Interviewer: The target is a bacterial glucose-6-phosphate isomerase.

Target sequence: MQIKTVRTKEELASVLLSPEEKGPDFAYWVFSGVSQGGQWENMTVLTPGTYGQEFVKTFGHYHNDPHEETYRVVSGKGILLLQKKHFEEGSWTPNKVDRFIIVSILPGDETLITQEWGHSLSNVGNEPLITLDNWTHGHTPADYEEIEELHGMAFYLVKKDGTADIDPNPNYTDHPTPEFMTAAEFAKITKQSI

Starting nanobody, numbered sequentially like the target: QVQLQESGGGLVQPGGSLRLSCAASGFTVSRYAMGWFRQAPGKEREFVAASNSRFGTINYADSVKGRFTISTDNAKNTVYLQMNSLNSGDTAVYYCAAASILIKTLERVAYFDYWGQGTQVTVSS

Co-folded model of the target and the binder:
Amino acid sequence: MQIKTVRTKEELASVLLSPEEKGPDFAYWVFSGVSQGGQWENMTVLTPGTYGQEFVKTFGHYHNDPHEETYRVVSGKGILLLQKKHFEEGSWTPNKVDRFIIVSILPGDETLITQEWGHSLSNVGNEPLITLDNWTHGHTPADYEEIEELHGMAFYLVKKDGTADIDPNPNYTDHPTPEFMTAAEFAKITKQSI
Amino acid sequence: QVQLQESGGGLVQPGGSLRLSCAASGFTVSRYAMGWFRQAPGKEREFVAASNSRFGTINYADSVKGRFTISTDNAKNTVYLQMNSLNSGDTAVYYCAAASILIKTLERVAYFDYWGQGTQVTVSS
Repeated sequence: MQIKTVRTKEELASVLLSPEEKGPDFAYWVFSGVSQGGQWENMTVLTPGTYGQEFVKTFGHYHNDPHEETYRVVSGKGILLLQKKHFEEGSWTPNKVDRFIIVSILPGDETLITQEWGHSLSNVGNEPLITLDNWTHGHTPADYEEIEELHGMAFYLVKKDGTADIDPNPNYTDHPTPEFMTAAEFAKITKQSI
Repeated sequence: QVQLQESGGGLVQPGGSLRLSCAASGFTVSRYAMGWFRQAPGKEREFVAASNSRFGTINYADSVKGRFTISTDNAKNTVYLQMNSLNSGDTAVYYCAAASILIKTLERVAYFDYWGQGTQVTVSS
């Protein structure tokens, strides 16, 4: 088991709602090689807390590789944000999304993510959020480029009056009505697409 | 600061009715999902009913459907559980709970962040 990624606040700044606001110095770690002969390759540990009102989150990305990815929650309380690519005349239009899905995830939940879904994971609890995934295909800068250019996902996940809420990201020109699902409900959608 | 206080428990005959109340302070019930759970001696805490005002959804455990009704009074910041046609299987400590996460139907203990101290309901002939 070895450290694959360390995300500081500075490295996350380009996708934060309020990059100048206070928050944890380290947003998350990704460890590789976590399961001997098992299905899990990576462990992600997200710090609890917020940057201003926005929950600590992963950077967000799309996969250029067409393989599917399975996530499993080990500990903590999370929300997975998922956005579906929009195409106009056969070309991907990154500042528009076809669907935006919000999935609350708890220990033991699994979900399945396919290539058409940009995704970001947020820690909405008071303890570290720990997940496992089976992704072995690497990431390139291109996987992050559109999310970085748009300064995040189509909605930001924020804490308002002690509860989770969403704010639209103004860099997107289209904000579909968000859909709320369990991990099992979302997995049915992606399972049917493979 | 967040507090939930249950009341209205007691001893009731089979077939009888009780109304449980849960007074909330430190938050507004309309911003949270509110739920009722119960725990019989030697058993796991189990789901009874939930009302999520944010989504306008209500869900019940199969064992209480048609007999129990969850409701809220936003002006009193209070959640109720009307329990009808009670039987011995309903004997338990009943807990009020609140959840802040974004999910439409809530039936898992792990969804809920805040809990009351419980109120005893006993059904005996």

Designer: Every structure and effect here is predicted, and none rests on a binding measurement.

Interviewer: The first step makes Thr105Glu and Tyr111Phe in the binder's CDR3. What happens?

Designer: Together they give a predicted gain. Tyr111 packs against target Leu106, while phenylalanine also reaches target Ser104 and Ile105, perhaps settling closer without the hydroxyl. Thr105 has no lasting contact, whereas Glu105 rests on target Thr182, though near the like charge of target Asp109. Elsewhere, binder Lys104 gains a salt bridge to target Glu185, and binder Ala110 a backbone hydrogen bond to target Lys77, while binder Arg31 and Arg54 lose hydrogen bonds. Neither substitution can take sole credit, and both enter the incumbent, the best design so far.

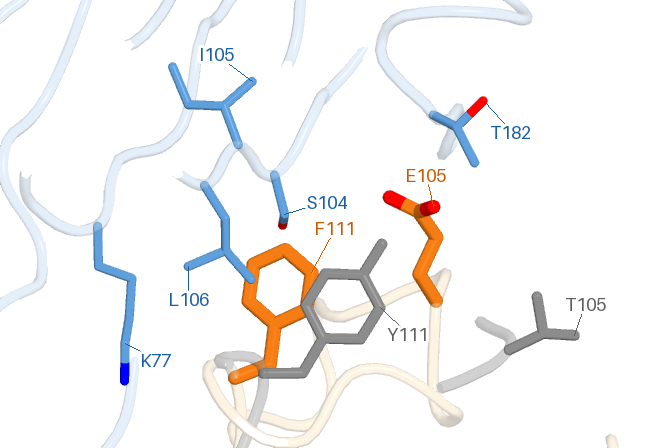
Tyr111Phe and Thr105Glu near target Lys77, Ser104, Ile105, Leu106 and Thr182, with old side chains gray, new ones orange and target residues blue. These views use one predicted model apiece and draw its polar contacts as dashes; the description keeps to bonds found in a majority of the models.

Interviewer: What about Phe111Leu with Tyr114Ser, both in CDR3?

Designer: That variant is a poorer predicted binder. Leu111 keeps target Leu106 and makes a backbone hydrogen bond to target Lys77 as binder Ala110 loses its own, but it no longer covers target Ser104 and Ile105. Ser114 gives up the tyrosine's faint touch on target Gly162. Reduced packing is a plausible cause, and the incumbent stays.

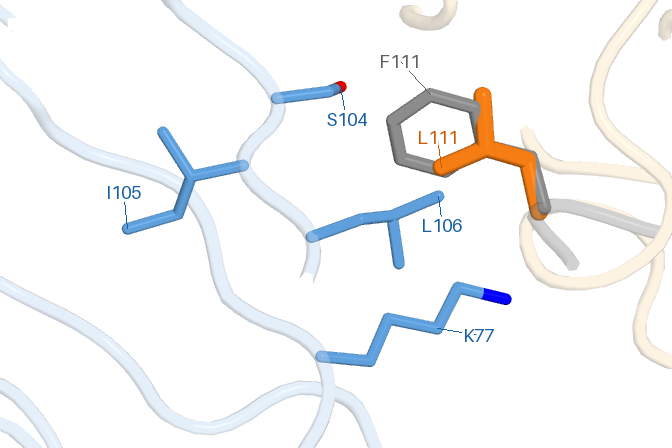
Phe111Leu beside target Lys77, Ser104, Ile105 and Leu106.

Interviewer: And Asp113Arg, in the same loop?

Designer: It brings a large predicted loss. Binder Asp113 forms a salt bridge with target Lys77, and with arginine the nanobody cannot be placed reliably. Putting a positive charge opposite the lysine probably turns attraction into repulsion. Aspartate stays.

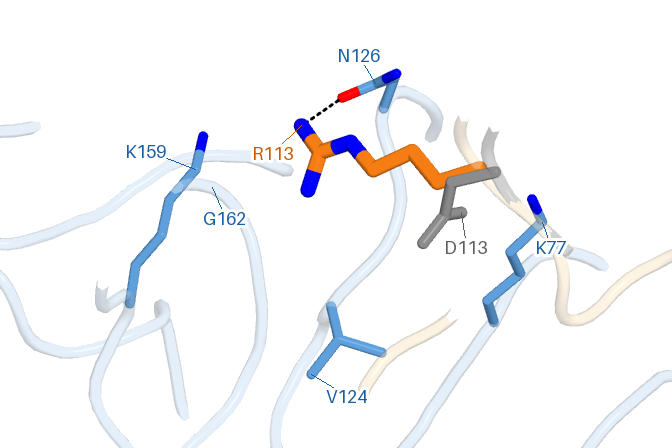
Asp113Arg with target Lys77, Val124, Asn126, Lys159 and Gly162.

Interviewer: How do Val109Leu and Ala110Gly in CDR3 fare?

Designer: The modelled interaction gets stronger, and both are carried forward. Neither valine nor leucine at binder position 109 holds a consistent contact. Gly110 keeps the backbone hydrogen bond to target Lys77 but loses alanine's packing on target Leu106, and binder Arg31 loses its salt bridge to target Asp165. The contacts don't explain the gain, though glycine might let the loop bend more comfortably.

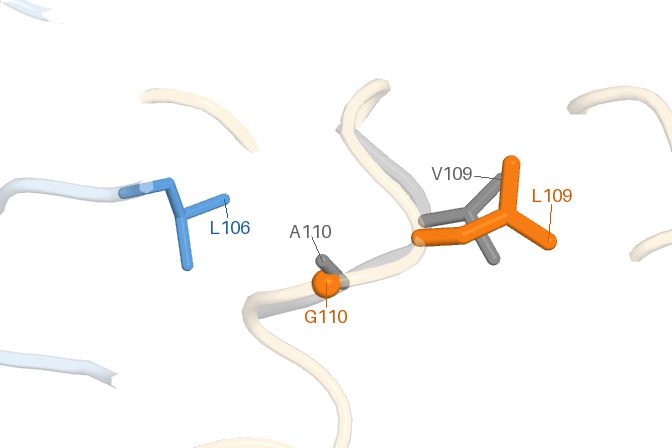
Ala110Gly and Val109Leu near target Leu106.

Interviewer: What does Ile103Thr do in CDR3?

Designer: Predicted binding is essentially unchanged. Binder Ile103 only grazes target Ser104, and threonine finds no regular partner, so there seems little to lose. The incumbent keeps isoleucine.

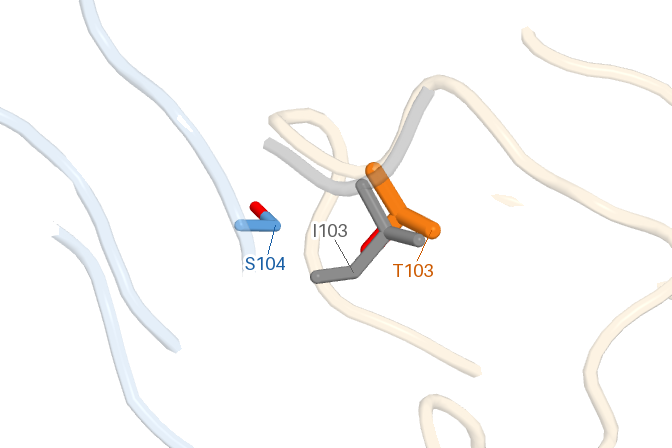
Ile103Thr next to target Ser104.

Interviewer: Suppose Arg54Ile in CDR2 comes with Leu102Asn in CDR3?

Designer: The pair is predicted to impair binding severely, and is dropped. In the incumbent, Arg54 pairs with the charge of target Asp165, and Leu102 lies against target Ala164, Asp165 and Phe180. The variant has no dependable binding pose. It removes a salt bridge and puts a polar amide on a largely hydrophobic patch, and this step cannot separate the two.

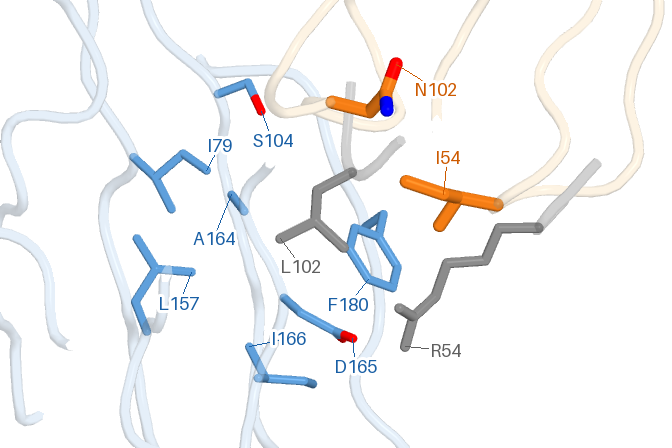
Leu102Asn and Arg54Ile laid onto the earlier design's pose, with target Ile79, Ser104, Leu157, Ala164, Asp165, Ile166 and Phe180.

Interviewer: And Leu102Thr alone?

Designer: The predicted loss is large, so leucine remains. Its packing on target Ala164, Asp165 and Phe180 gives way to an uncertain pose. A substitution here is therefore enough to unsettle the modelled complex, probably because the shorter, more polar threonine cannot fill the space as leucine does.

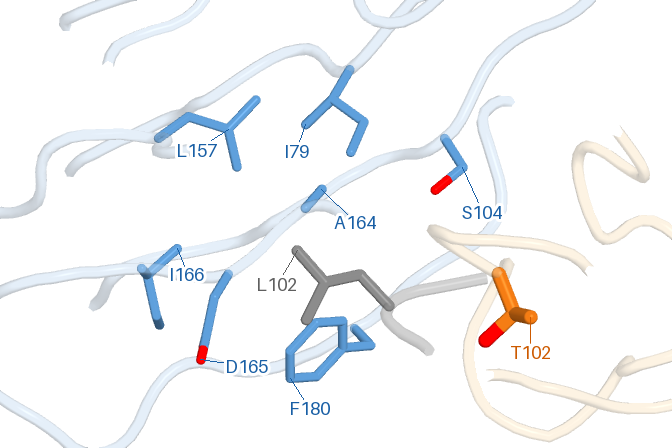
Leu102Thr laid onto the earlier design's pose, among target Ile79, Ser104, Leu157, Ala164, Asp165, Ile166 and Phe180.

Interviewer: What comes of Ile101Pro and Gly110Ser in CDR3?

Designer: The modelled interaction is about as strong as before. Proline, like isoleucine, just brushes target Thr163 and Ala164. Ser110 keeps the backbone hydrogen bond to target Lys77 and adds packing on target Leu106, while binder Lys104 picks up target Met181. The extra contacts bring no evident benefit, and neither substitution is kept.

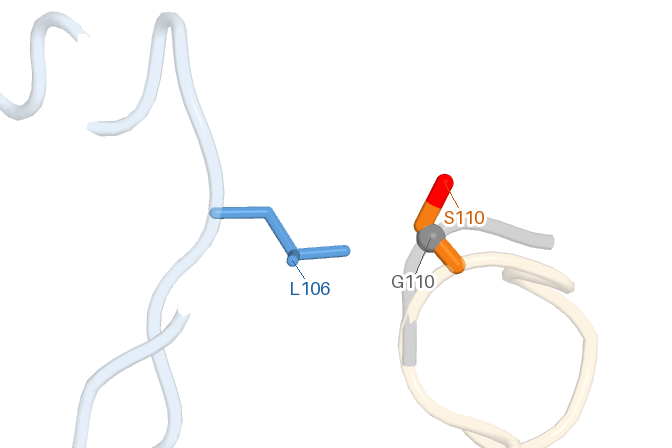
Gly110Ser beside target Leu106.

Interviewer: How about Arg54Asn in CDR2?

Designer: Predicted binding holds about level. The salt bridge to target Asp165 disappears, and asparagine only skims target Phe180. That bridge seems dispensable, perhaps because water competes for both charges. This also points toward Leu102Asn as the likelier trouble in the earlier pair, although isoleucine at 54 is untested alone. The incumbent retains Arg54.

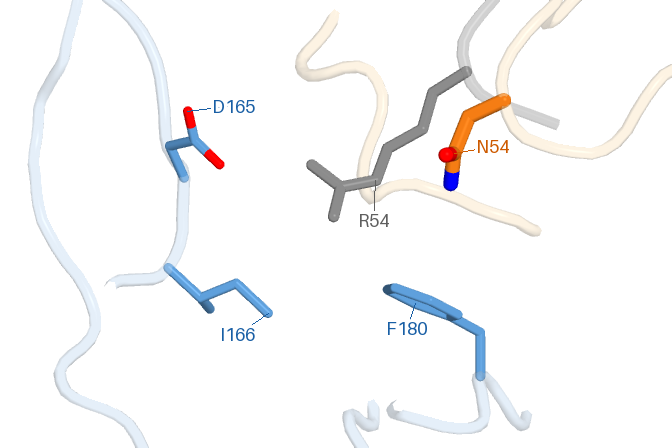
Arg54Asn with target Asp165, Ile166 and Phe180.

Interviewer: What follows from Lys104Val in CDR3?

Designer: It is predicted to improve binding, and joins the incumbent. Binder Lys104 has a hydrogen bond to the backbone of target Phe180 and a salt bridge to target Glu185. Valine gives up both and packs against target Phe180 and Met181. A compact hydrophobic group appears to suit this surface better than a long, charged one that is costly to immobilize and strip of water.

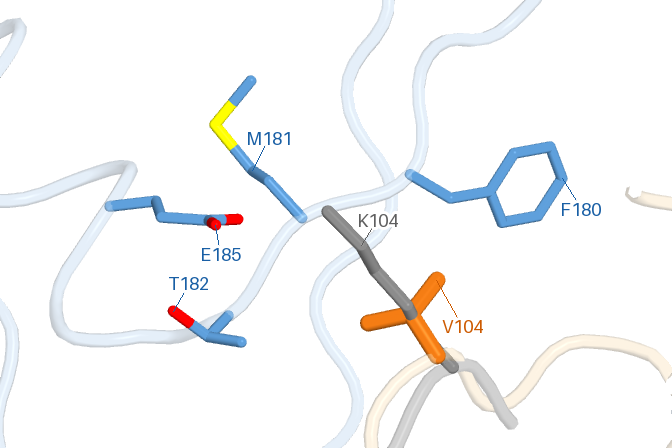
Lys104Val beside target Phe180, Met181, Thr182 and Glu185.

Interviewer: And Ala99Gly with Phe111Trp, also in CDR3?

Designer: The modelled interaction gets weaker, and both are set aside. Binder position 99 has only a glancing contact with target Thr163 either way. Trp111 still covers target Ser104, Ile105 and Leu106, but packs against target Lys77 instead of making phenylalanine's backbone hydrogen bond to it. Binder Arg54 also loses a contact with target Phe180. The larger ring may shift the loop, or the glycine may loosen it.

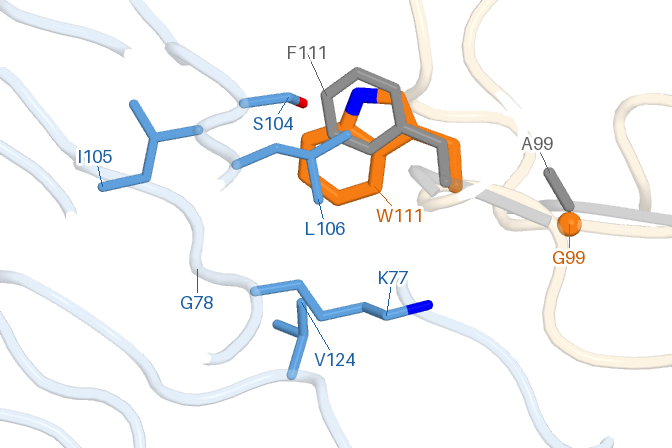
Phe111Trp and Ala99Gly with target Lys77, Gly78, Ser104, Ile105, Leu106 and Val124.

Interviewer: What happens with Leu102Val?

Designer: It is a far poorer predicted binder. Valine still touches target Ala164 and Phe180, and adds a backbone hydrogen bond to target Ser104. Binder Ser100 and Ile101 gain contacts, while binder Arg54 leaves target Phe180 and binder Tyr114 loses a hydrogen bond to the backbone of target Gly162. Those exchanges hardly explain so large a drop. Taken with threonine, the result suggests that leucine's length and shape matter beyond its hydrophobicity. Leucine stays.

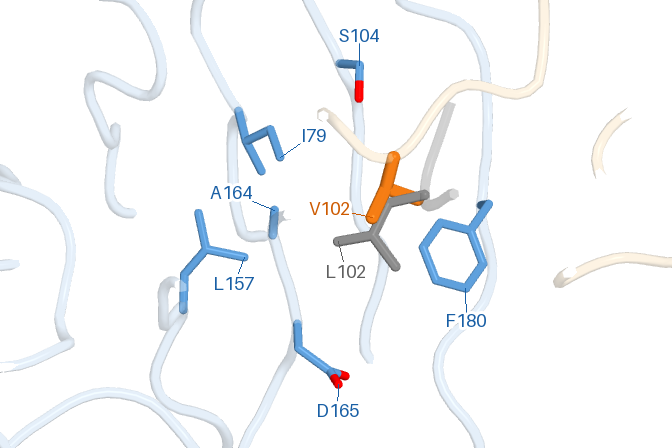
Leu102Val among target Ile79, Ser104, Leu157, Ala164, Asp165 and Phe180.

Interviewer: How does Phe55Tyr in CDR2 do alongside Asp113Tyr in CDR3?

Designer: The result is a large predicted loss, leaving the incumbent in place. Tyr55 rests on target Phe180 as phenylalanine does. Tyr113 trades the salt bridge to target Lys77 for packing on Lys77 and Val124, plus a hydrogen bond to the latter's backbone. Binder Val104 also loses target Met181. Given the arginine result, I suspect the missing negative charge, though Tyr55 may contribute.

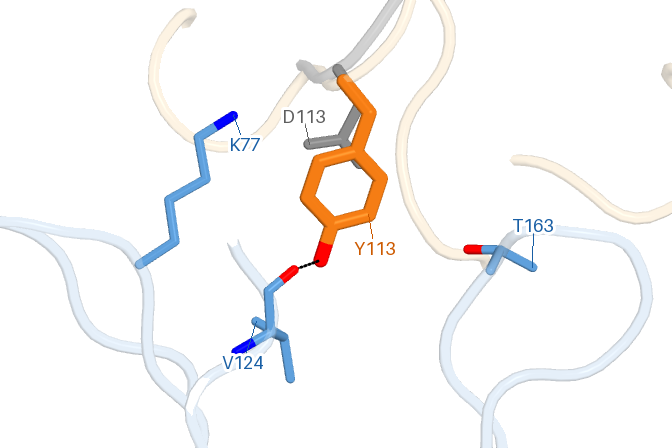
Asp113Tyr with target Lys77, Val124 and Thr163.

Interviewer: What of Val104Gln and Gly110Asn in CDR3?

Designer: The modelled interaction becomes much weaker, so neither is kept. Gln104 holds target Phe180 but loses valine's contact with target Met181. Asn110 packs on target Leu106 and lacks glycine's backbone hydrogen bond to target Lys77. A long polar side chain at 104, or asparagine's disturbance of the backbone at 110, could be responsible.

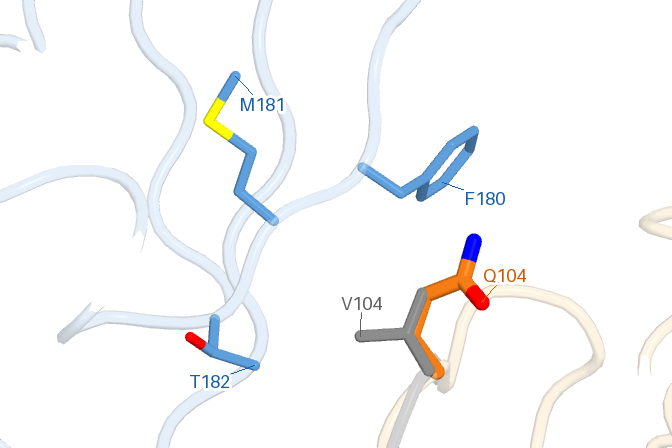
Val104Gln beside target Phe180, Met181 and Thr182.

Interviewer: And Ser100Thr together with Leu102Val, in CDR3?

Designer: They are predicted to impair binding sharply, and the incumbent stands. Thr100, like serine, scarcely meets target Thr163 and Ala164. Val102 keeps target Phe180 but loses target Ala164, and the hydrogen bond to the backbone of target Gly162 passes from binder Tyr114 to Tyr32. Since valine alone already gives a large predicted loss, it is the likely cause.

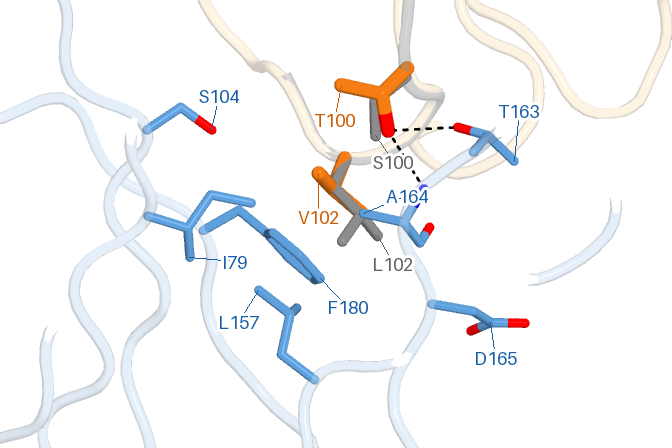
Leu102Val and Ser100Thr with target Ile79, Ser104, Leu157, Thr163, Ala164, Asp165 and Phe180.

Interviewer: Which design comes out best overall?

Designer: The one carrying Lys104Val, Thr105Glu, Val109Leu, Ala110Gly and Tyr111Phe. It is a far better predicted binder than the start, with a confidently modelled interface.

Its sequence: QVQLQESGGGLVQPGGSLRLSCAASGFTVSRYAMGWFRQAPGKEREFVAASNSRFGTINYADSVKGRFTISTDNAKNTVYLQMNSLNSGDTAVYYCAAASILIVELERLGFFDYWGQGTQVTVSS

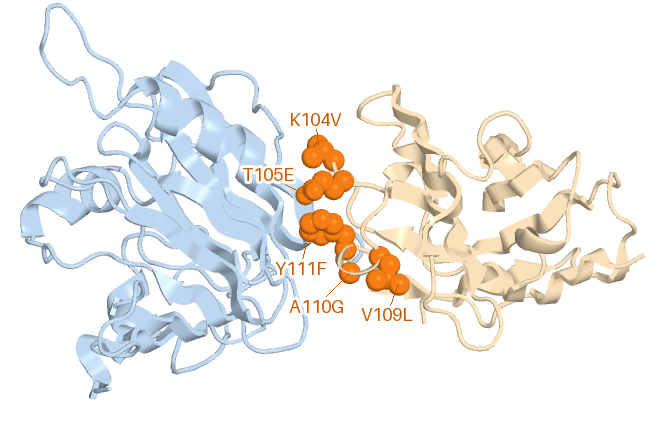
The whole final complex, with the target pale blue, the binder pale orange and side chains that differ from the start as orange spheres.

Interviewer: What does this target want from a binder?

Designer: The predictions favor a CDR3 that combines well-fitted hydrophobic side chains with a charged anchor. They want binder Leu102 against target Ala164 and Phe180, and binder Asp113 opposite target Lys77. A compact nonpolar side chain at binder position 104 suits target Phe180 and Met181. On evidence from paired substitutions, they prefer phenylalanine at binder position 111, across target Ser104, Ile105 and Leu106, and a small residue at binder position 110 that preserves the backbone hydrogen bond to target Lys77.

Binder Phe55 on target Phe180 and binder Arg108 with target Asp109 also belong to the modelled interface, though their importance is never isolated. Binder positions 54, 101 and 103 appear to tolerate some change. The predictions argue against shorter or polar side chains at 102, against losing the negative charge at 113 and, less firmly, against long polar side chains at 104.